# Nanobody mutations against arsenate reductase

The target was arsenate reductase from Pseudomonadota: MSTVKIYGIKACDTMKKALTWLESHDIDFEFHDYKKTPIDEQSLEDWLSQVPWDELINKRGTTWRKLSDEDKSDIDNAKAIRLIQSNNSMIKRPVLKIDNQIHLGFKADSYAHLFETND

The starting nanobody, numbered sequentially along its chain, was: QVQLVESGGGLVQAGGSLRLSCAASGFTDDLDPSHWYRQAPGKEREWVAAIWFYDGVTHYADSVKGRFTISRDNAKNTVYLQMNSLKPEDTAVYYCNVRDYYTGGPPKKYWGQGTQVTVSA

Structure prediction before any mutation:
Amino acid sequence: MSTVKIYGIKACDTMKKALTWLESHDIDFEFHDYKKTPIDEQSLEDWLSQVPWDELINKRGTTWRKLSDEDKSDIDNAKAIRLIQSNNSMIKRPVLKIDNQIHLGFKADSYAHLFETND
Amino acid sequence: QVQLVESGGGLVQAGGSLRLSCAASGFTDDLDPSHWYRQAPGKEREWVAAIWFYDGVTHYADSVKGRFTISRDNAKNTVYLQMNSLKPEDTAVYYCNVRDYYTGGPPKKYWGQGTQVTVSA
């Protein structure tokens, strides 16, 4: 039995698409809202062991764009964690965790492949 | 405590229309989205539609797109399903459901008792 947890911000359009997809396909999951509970450092360390920091950070958002040139330079995992902990809105959403593996973003076709099961 | 009551079901000829209602009581403004599901005899419950009320985003199962419209009246705390161009395969008990996404756990789900829709050939 796989453990499914989805992370994000409920008000985000892409997050709503993902939540609705999961509900419409009867997937059991837990939901973590970054606005209600900040993501902890242990979780960020685990995620950055699986994906590069520049795939995890949402560079399309205003929070990233408002960072100084100094903040944006020479980013390693430790600096990425500090930046994200200062503002969880910089994390891409959704982050879908199946057991210990994370998957970034939402596309219906990608989710369909992830949750296909043998009958 | 949250209570959901569906109404508006009945017998209708193919090609006809029905409007289902789901009246909610005892809930907070944080309950969003609302869903409709249906279950035909001998089949598994199937998802029909969803609405995220505060931004008006709606989603539909492929089998009902273009024929069904989900909506909500916040002042009446009621979700609607307008069903047009009904087909015999739409025959089912229709259930409304509302989600409460609680951080760190499974989403809370609140279900109604259902309303029967029967579409005759």

All structures and outcomes here came from computed predictions, and no affinity was measured.

## 1. p.Asp55Glu/p.Tyr101Asn

This pair was predicted to be very harmful relative to the starting design, which served as the first reference. The mutant could not be placed reliably on the target. In CDR2, Asp55 had formed a salt bridge with target Lys16. In CDR3, Tyr101 had packed against target Lys10, Leu19, Phe29 and Phe31 and hydrogen-bonded to target Glu23. Glutamate kept the charge, whereas asparagine gave up a large ring, making position 101 the likelier cause.

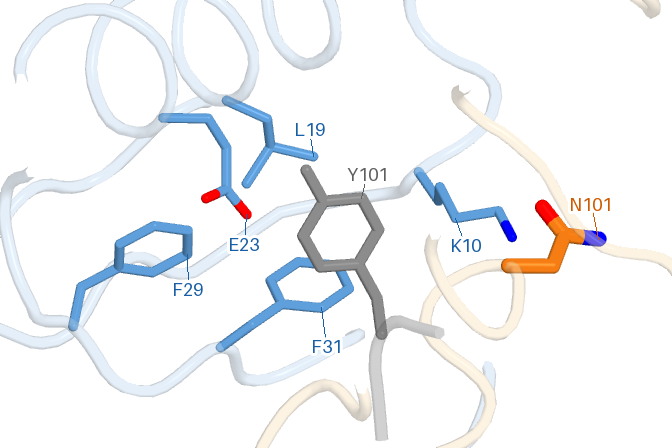
Mutation p.Tyr101Asn is laid onto the reference pose near Lys10, Leu19, Glu23, Phe29 and Phe31, with the old side chain gray, the new one orange and target residues blue. Here and below, any dashes link polar atoms that lie close in one sampled model; a bond that most other predictions lack is treated as absent in the text.

## 2. p.Trp52Glu

The prediction for this CDR2 mutation was also very harmful, with no dependable binding pose. Trp52 had rested against target Lys10, Lys16 and Leu19 and hydrogen-bonded to target Thr20. A negative charge can look attractive beside two lysines, but their hydrocarbon stems and the leucine were probably better served by a broad aromatic ring.

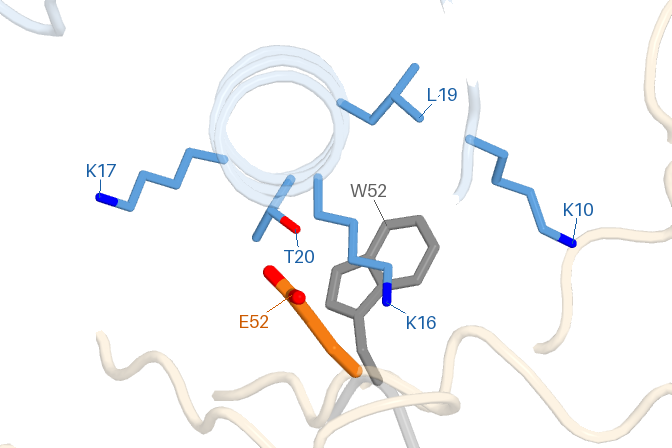
Mutation p.Trp52Glu is overlaid on the reference pose beside target Lys10, Lys16, Leu19 and Thr20.

## 3. p.His59Ile/p.Lys109Met

Together these were predicted to be very harmful, leaving the binding mode unresolved. His59 in CDR2 had lain against target Thr20, and Lys109 in CDR3 had only grazed target Glu23. Both polar side chains became hydrophobic, but their effects could not be separated.

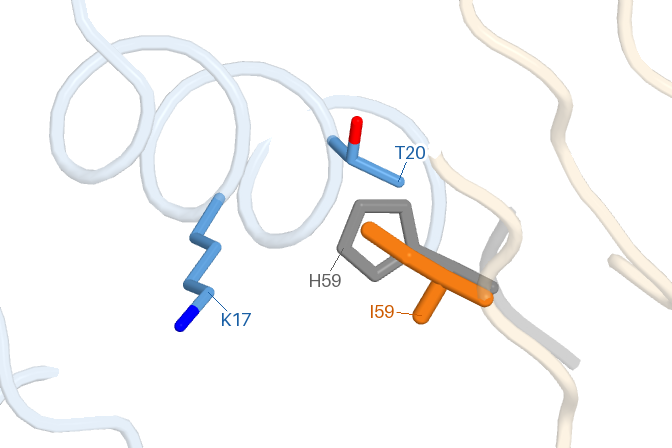
Mutation p.His59Ile is shown with target Lys17 and Thr20.

## 4. p.Asp55Leu/p.Tyr101Trp

This mutant, too, was predicted to be very harmful and lacked a trustworthy pose. Leucine could not reproduce the salt bridge from Asp55 to target Lys16. Tryptophan kept binder position 101 aromatic, but was bulkier and lacked the hydroxyl for target Glu23. Either change could have been responsible.

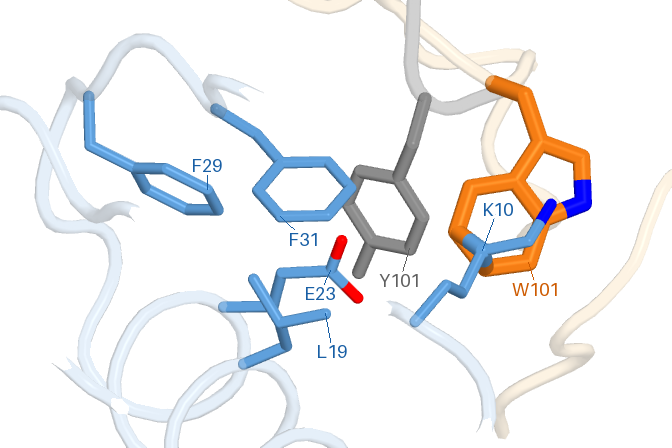
Mutation p.Tyr101Trp is shown among target Lys10, Leu19, Glu23, Phe29 and Phe31.

## 5. p.Lys109His

On its own, this CDR3 mutation was predicted to be very harmful, and no convincing complex emerged. Lys109 had made only marginal contact with target Glu23, so the contacts did not explain a loss this large.

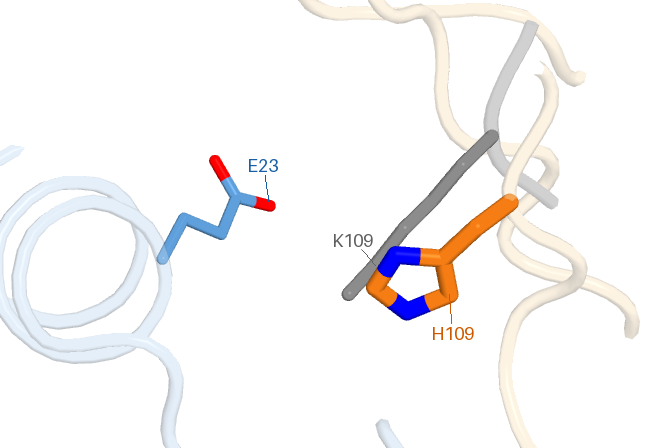
Mutation p.Lys109His is shown near target Glu23.

## 6. p.Pro107Leu

Leucine here was predicted to be very harmful, and the nanobody's placement became uncertain. Pro107 in CDR3 had sat against target Phe29. Leucine was still hydrophobic, which suggested that proline's compact ring or its restraint on the backbone mattered.

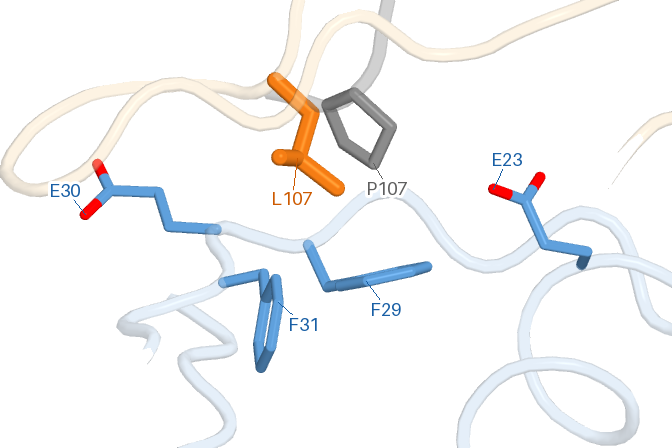
Mutation p.Pro107Leu is shown with target Glu23, Phe29, Glu30 and Phe31.

## 7. p.Pro107Val

Valine was predicted to be harmful, though less severely than leucine, and again gave no reliable pose. Its smaller size may have been easier to accommodate beside target Phe29, but neither replacement could constrain the loop as proline did.

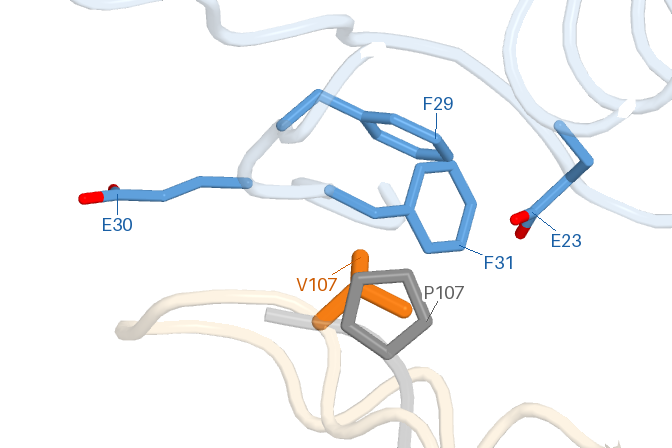
Mutation p.Pro107Val is shown with target Glu23, Phe29, Glu30 and Phe31.

## 8. p.His35Asn

A very harmful effect was predicted for this CDR1 mutation, with no well-defined complex. His35 had packed against target Glu23. Asparagine can mimic some of histidine's hydrogen bonding, so the missing feature may have been the size and flat face of the ring.

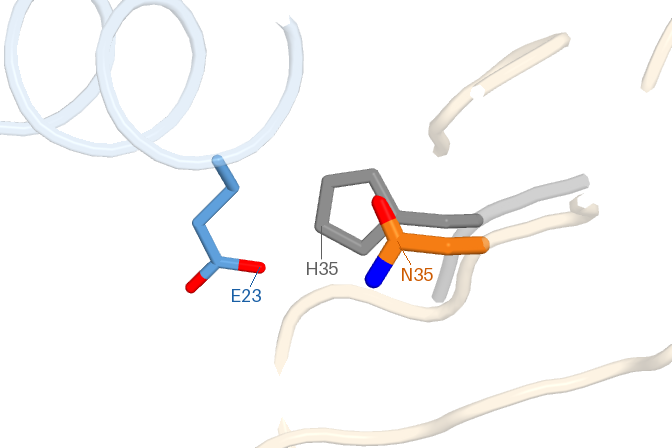
Mutation p.His35Asn is shown beside target Glu23.

## 9. p.Gly104Lys/p.Gly105Phe/p.Pro106Arg

Changing these three CDR3 residues was predicted to be very harmful, and the pose became unreliable. Both glycines had made backbone hydrogen bonds with Phe31 in a target strand, while Pro106 had leaned on target Glu30. Three large side chains at once may have disturbed that backbone pairing, although no single one could be blamed.

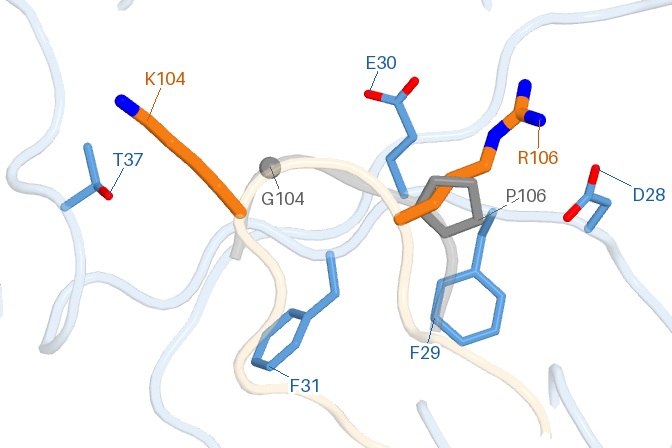
Mutations p.Gly104Lys and p.Pro106Arg are shown along target Asp28, Phe29, Glu30 and Phe31.

## 10. p.Asp30Leu/p.Arg99Tyr/p.Tyr101Gly

This combination was predicted to be very harmful, with no credible pose. Asp30 in CDR1 had been linked to target Lys10 by a backbone hydrogen bond. In CDR3, Arg99 had made a salt bridge with target Glu23, and Tyr101 had hydrogen-bonded to the same glutamate. Removing both partners, along with the packing of the Tyr101 ring, plausibly accounted for the result.

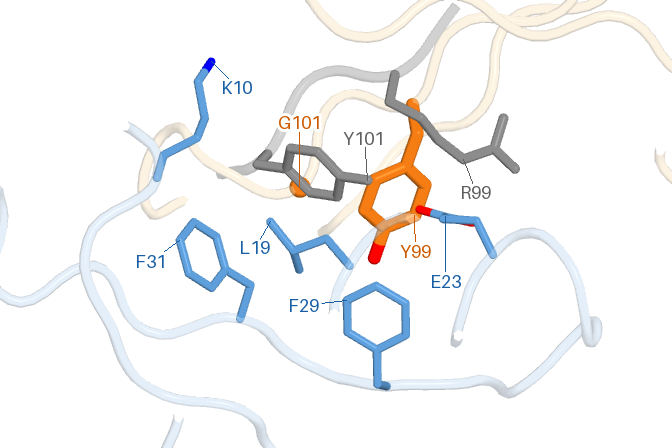
Mutations p.Arg99Tyr and p.Tyr101Gly are laid onto the reference pose near target Lys10, Leu19, Glu23, Phe29 and Phe31.

## 11. p.Trp52Leu/p.Tyr101Val/p.Gly104Tyr

These three were jointly predicted to be very harmful, leaving the complex poorly defined. Trp52 and Tyr101 had both covered target Lys10 and Leu19. Their smaller replacements stayed hydrophobic but could not offer the side-chain hydrogen bonds to target Thr20 and Glu23. Tyrosine also added bulk where Gly104 had paired with the backbone of target Phe31, so several causes were possible.

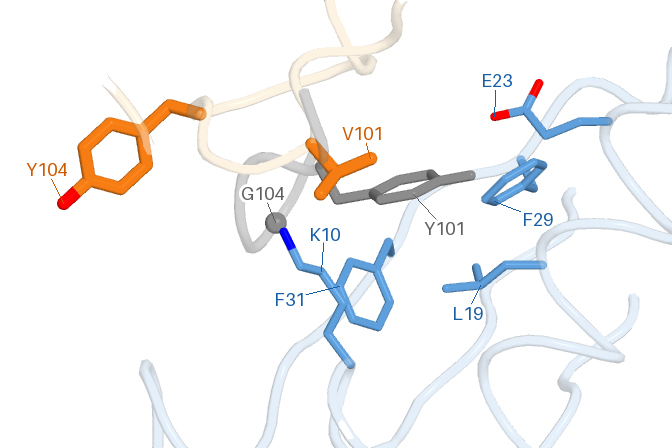
Mutations p.Tyr101Val and p.Gly104Tyr are overlaid on the reference pose with target Lys10, Leu19, Glu23, Phe29 and Phe31.

## 12. p.Lys109Gln

Glutamine was predicted to be harmless, scoring about level with the reference, and was not carried forward. The faint contact between Lys109 and target Glu23 disappeared, while binder His35 gained a hydrogen bond to that glutamate. A positive charge at 109 thus seemed dispensable, and the histidine result there remained unexplained.

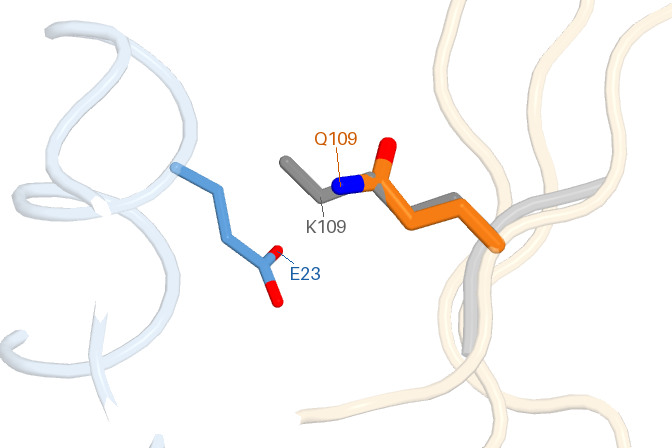
Mutation p.Lys109Gln is shown near target Glu23.

## 13. p.Asp55Trp/p.Thr103Leu/p.Gly105Glu

The prediction for this trio was very harmful, again without a dependable pose. Tryptophan removed the charge that Asp55 had offered target Lys16. Thr103 in CDR3 had only brushed target Phe31 through Asp33, Lys36 and Thr37. Gly105 had bonded to the backbone of target Phe31, where a side chain might have interfered. Both mutants altering Gly105 fared badly, but neither isolated it.

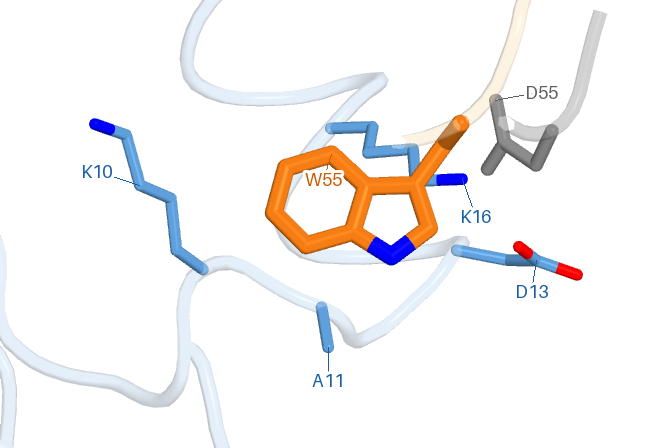
Mutation p.Asp55Trp is shown with target Lys10, Ala11, Asp13 and Lys16.

## 14. p.Val57Met

This CDR2 mutation was predicted to be helpful, and the mutant became the reference. Val57 had made no consistent contact, whereas Met57 packed against Asp13 and Lys16 on the target helix. The longer, flexible side chain apparently reached surface that valine could not.

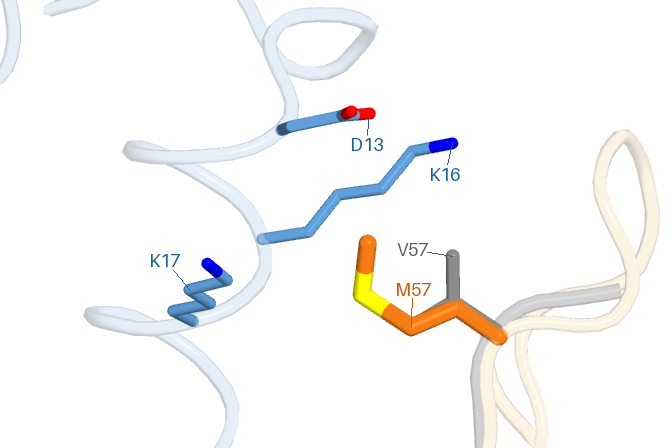
Mutation p.Val57Met is shown with target Asp13, Lys16 and Lys17.

## 15. p.Tyr101Phe

Against the Met57 reference, this mutation was predicted to be very harmful. Phe101 still packed against target Lys10, Leu19, Phe29 and Phe31, and binder Thr103 even gained contact with target His32, but the hydrogen bond to target Glu23 was gone. Since only a hydroxyl had been removed, this was the clearest evidence that the bond mattered and that ring packing alone was insufficient.

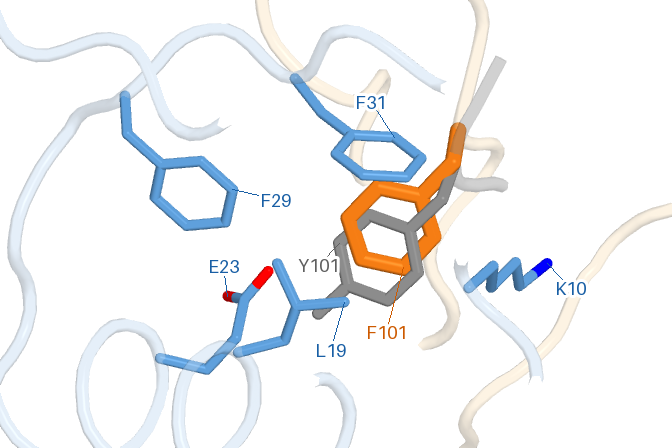
Mutation p.Tyr101Phe is shown among target Lys10, Leu19, Glu23, Phe29 and Phe31.

## 16. p.Pro33Asn/p.Gly104Leu/p.Pro106Arg

This set was predicted to be helpful, and all three mutations entered the reference. In CDR3, Leu104 traded glycine's backbone bond to target Phe31 for packing on target His32. Pro106 had only skimmed target Phe29 and Glu30 in the preceding reference, while Arg106 lay against Glu30 and formed a salt bridge with target Asp28. CDR1 position 33 had no consistent contact before or after.

Elsewhere, target Lys10 lost its contacts with binder Asp30 and Trp52 but gained a salt bridge with binder Asp32, and binder His35 reached target Thr20. Credit could not be divided among the mutations. Arg106 had also appeared in mutant 9, so its company evidently mattered; this time Gly105 was intact and position 104 held leucine.

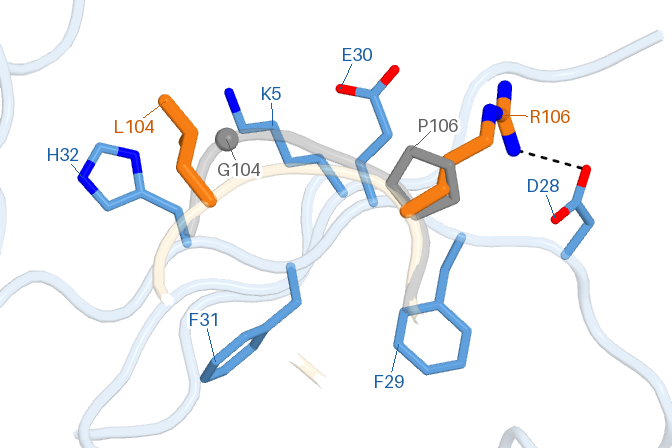
Mutations p.Gly104Leu and p.Pro106Arg are shown along target Asp28, Phe29, Glu30, Phe31 and His32.

## 17. p.Tyr54Asp/p.Asp55Ser

These adjacent CDR2 mutations were predicted to be helpful and were both kept in the new reference. Asp55 had bridged to target Lys16 but had also sat near the like charge of target Asp13. Asp54, replacing a tyrosine with no stable contact, took over the salt bridge, while Ser55 made only light contact with that lysine. Moving the charge by one residue probably preserved the attraction and eased the repulsion, though neither mutation was tested alone.

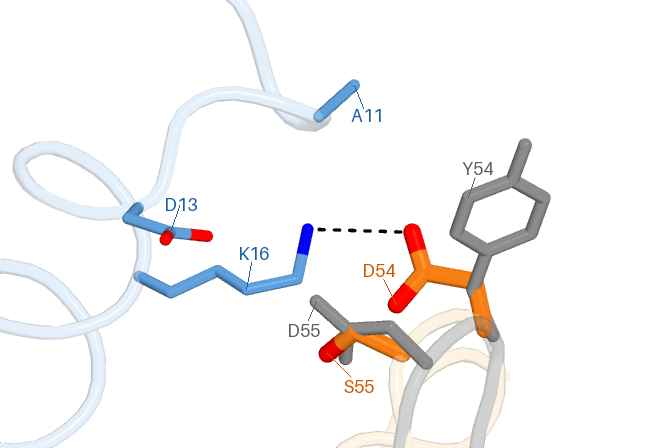
Mutations p.Tyr54Asp and p.Asp55Ser are shown with target Ala11, Asp13 and Lys16.

## 18. p.Tyr101Ala/p.Thr103Ile/p.Arg106Gln

This CDR3 mutant was predicted to be very harmful. Ala101 lost tyrosine's packing on target Leu19, Phe29 and Phe31 and its bond to target Glu23. Thr103 had by now made a backbone bond with target Asp33 and packed on target Lys36, and Ile103 did neither. Gln106 lost the salt bridge to target Asp28. New packing between binder Tyr102 and target Phe31 apparently could not offset these combined losses.

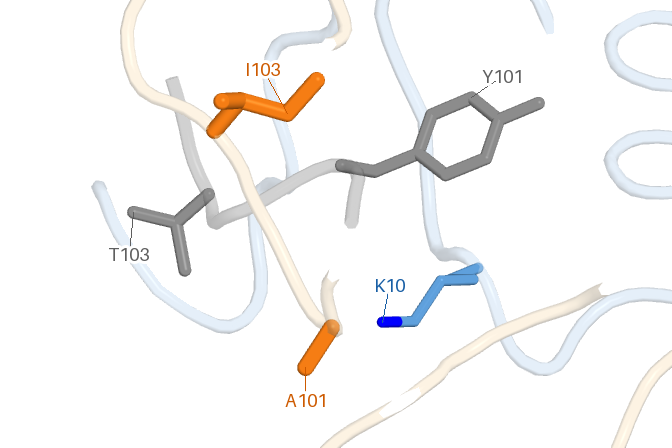
Mutations p.Tyr101Ala and p.Thr103Ile are shown near target Lys10, with the reference binder laid onto the mutant's pose.

## 19. p.Met57Tyr

Tyrosine was predicted to be harmless, with no clear gain, so Met57 stayed. Methionine had contacted target Asp13 and Lys16, whereas the ring lay against target Lys16, Lys17 and Thr20. Binder Asn33 and His35 gained hydrogen bonds to target Glu23, and binder Trp52 regained contact with target Lys10. These extra contacts brought no predicted advantage, and either long side chain seemed able to reach the helix.

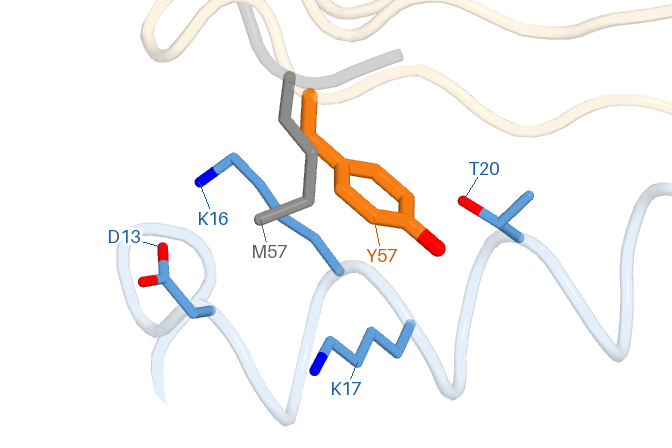
Mutation p.Met57Tyr is shown with target Asp13, Lys16, Lys17 and Thr20.

## The final design and what the target favored

The best design was mutant 17, carrying p.Pro33Asn/p.Tyr54Asp/p.Asp55Ser/p.Val57Met/p.Gly104Leu/p.Pro106Arg. It was predicted to be far better than the start, with a confidently modelled interface.

Its sequence was: QVQLVESGGGLVQAGGSLRLSCAASGFTDDLDNSHWYRQAPGKEREWVAAIWFDSGMTHYADSVKGRFTISRDNAKNTVYLQMNSLKPEDTAVYYCNVRDYYTLGRPKKYWGQGTQVTVSA

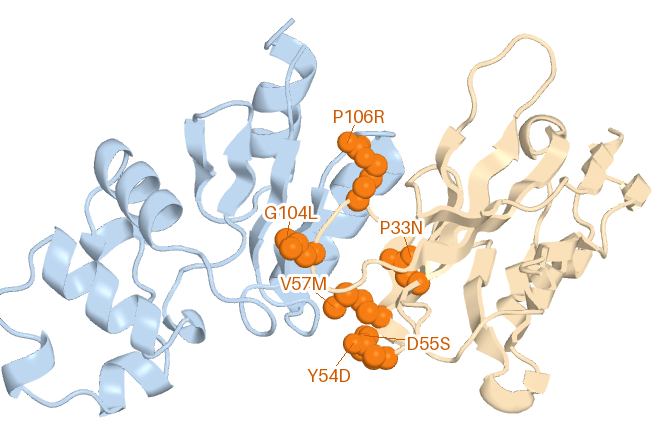
The whole final complex is shown with the target pale blue, the binder pale orange and side chains that differ from the start as orange spheres.

The predictions favored a binder that gripped both the target's helix and its neighboring strand. The core was aromatic, with specific hydrogen bonds: binder Tyr101 covered target Leu19, Phe29 and Phe31 while bonding to Glu23, and binder Trp52 covered target Lys16 and Leu19 while bonding to Thr20. Target Glu23 also engaged binder His35, Arg99 and framework Tyr37. Binder Trp47 and His59 added packing on target Ser24 and Thr20, respectively.

Along the strand, the favored CDR3 kept backbone bonds from Thr103 and Gly105 to target Asp33 and Phe31, with Leu104 on target His32 and Pro107 on target Phe29. Around the edges, the best model matched charges, pairing binder Asp32, Asp54, Arg45 and Arg106 with target Lys10, Lys16, Asp26 and Asp28, respectively. Binder position 57 did best with a long side chain such as methionine or tyrosine.

The predictions argued against removing the binder's Tyr101 hydroxyl, replacing Trp52, His35 or Pro107, or putting histidine at 109. On weaker evidence from combined mutations, they also favored leaving Gly105 alone and keeping negative charge away from target Asp13.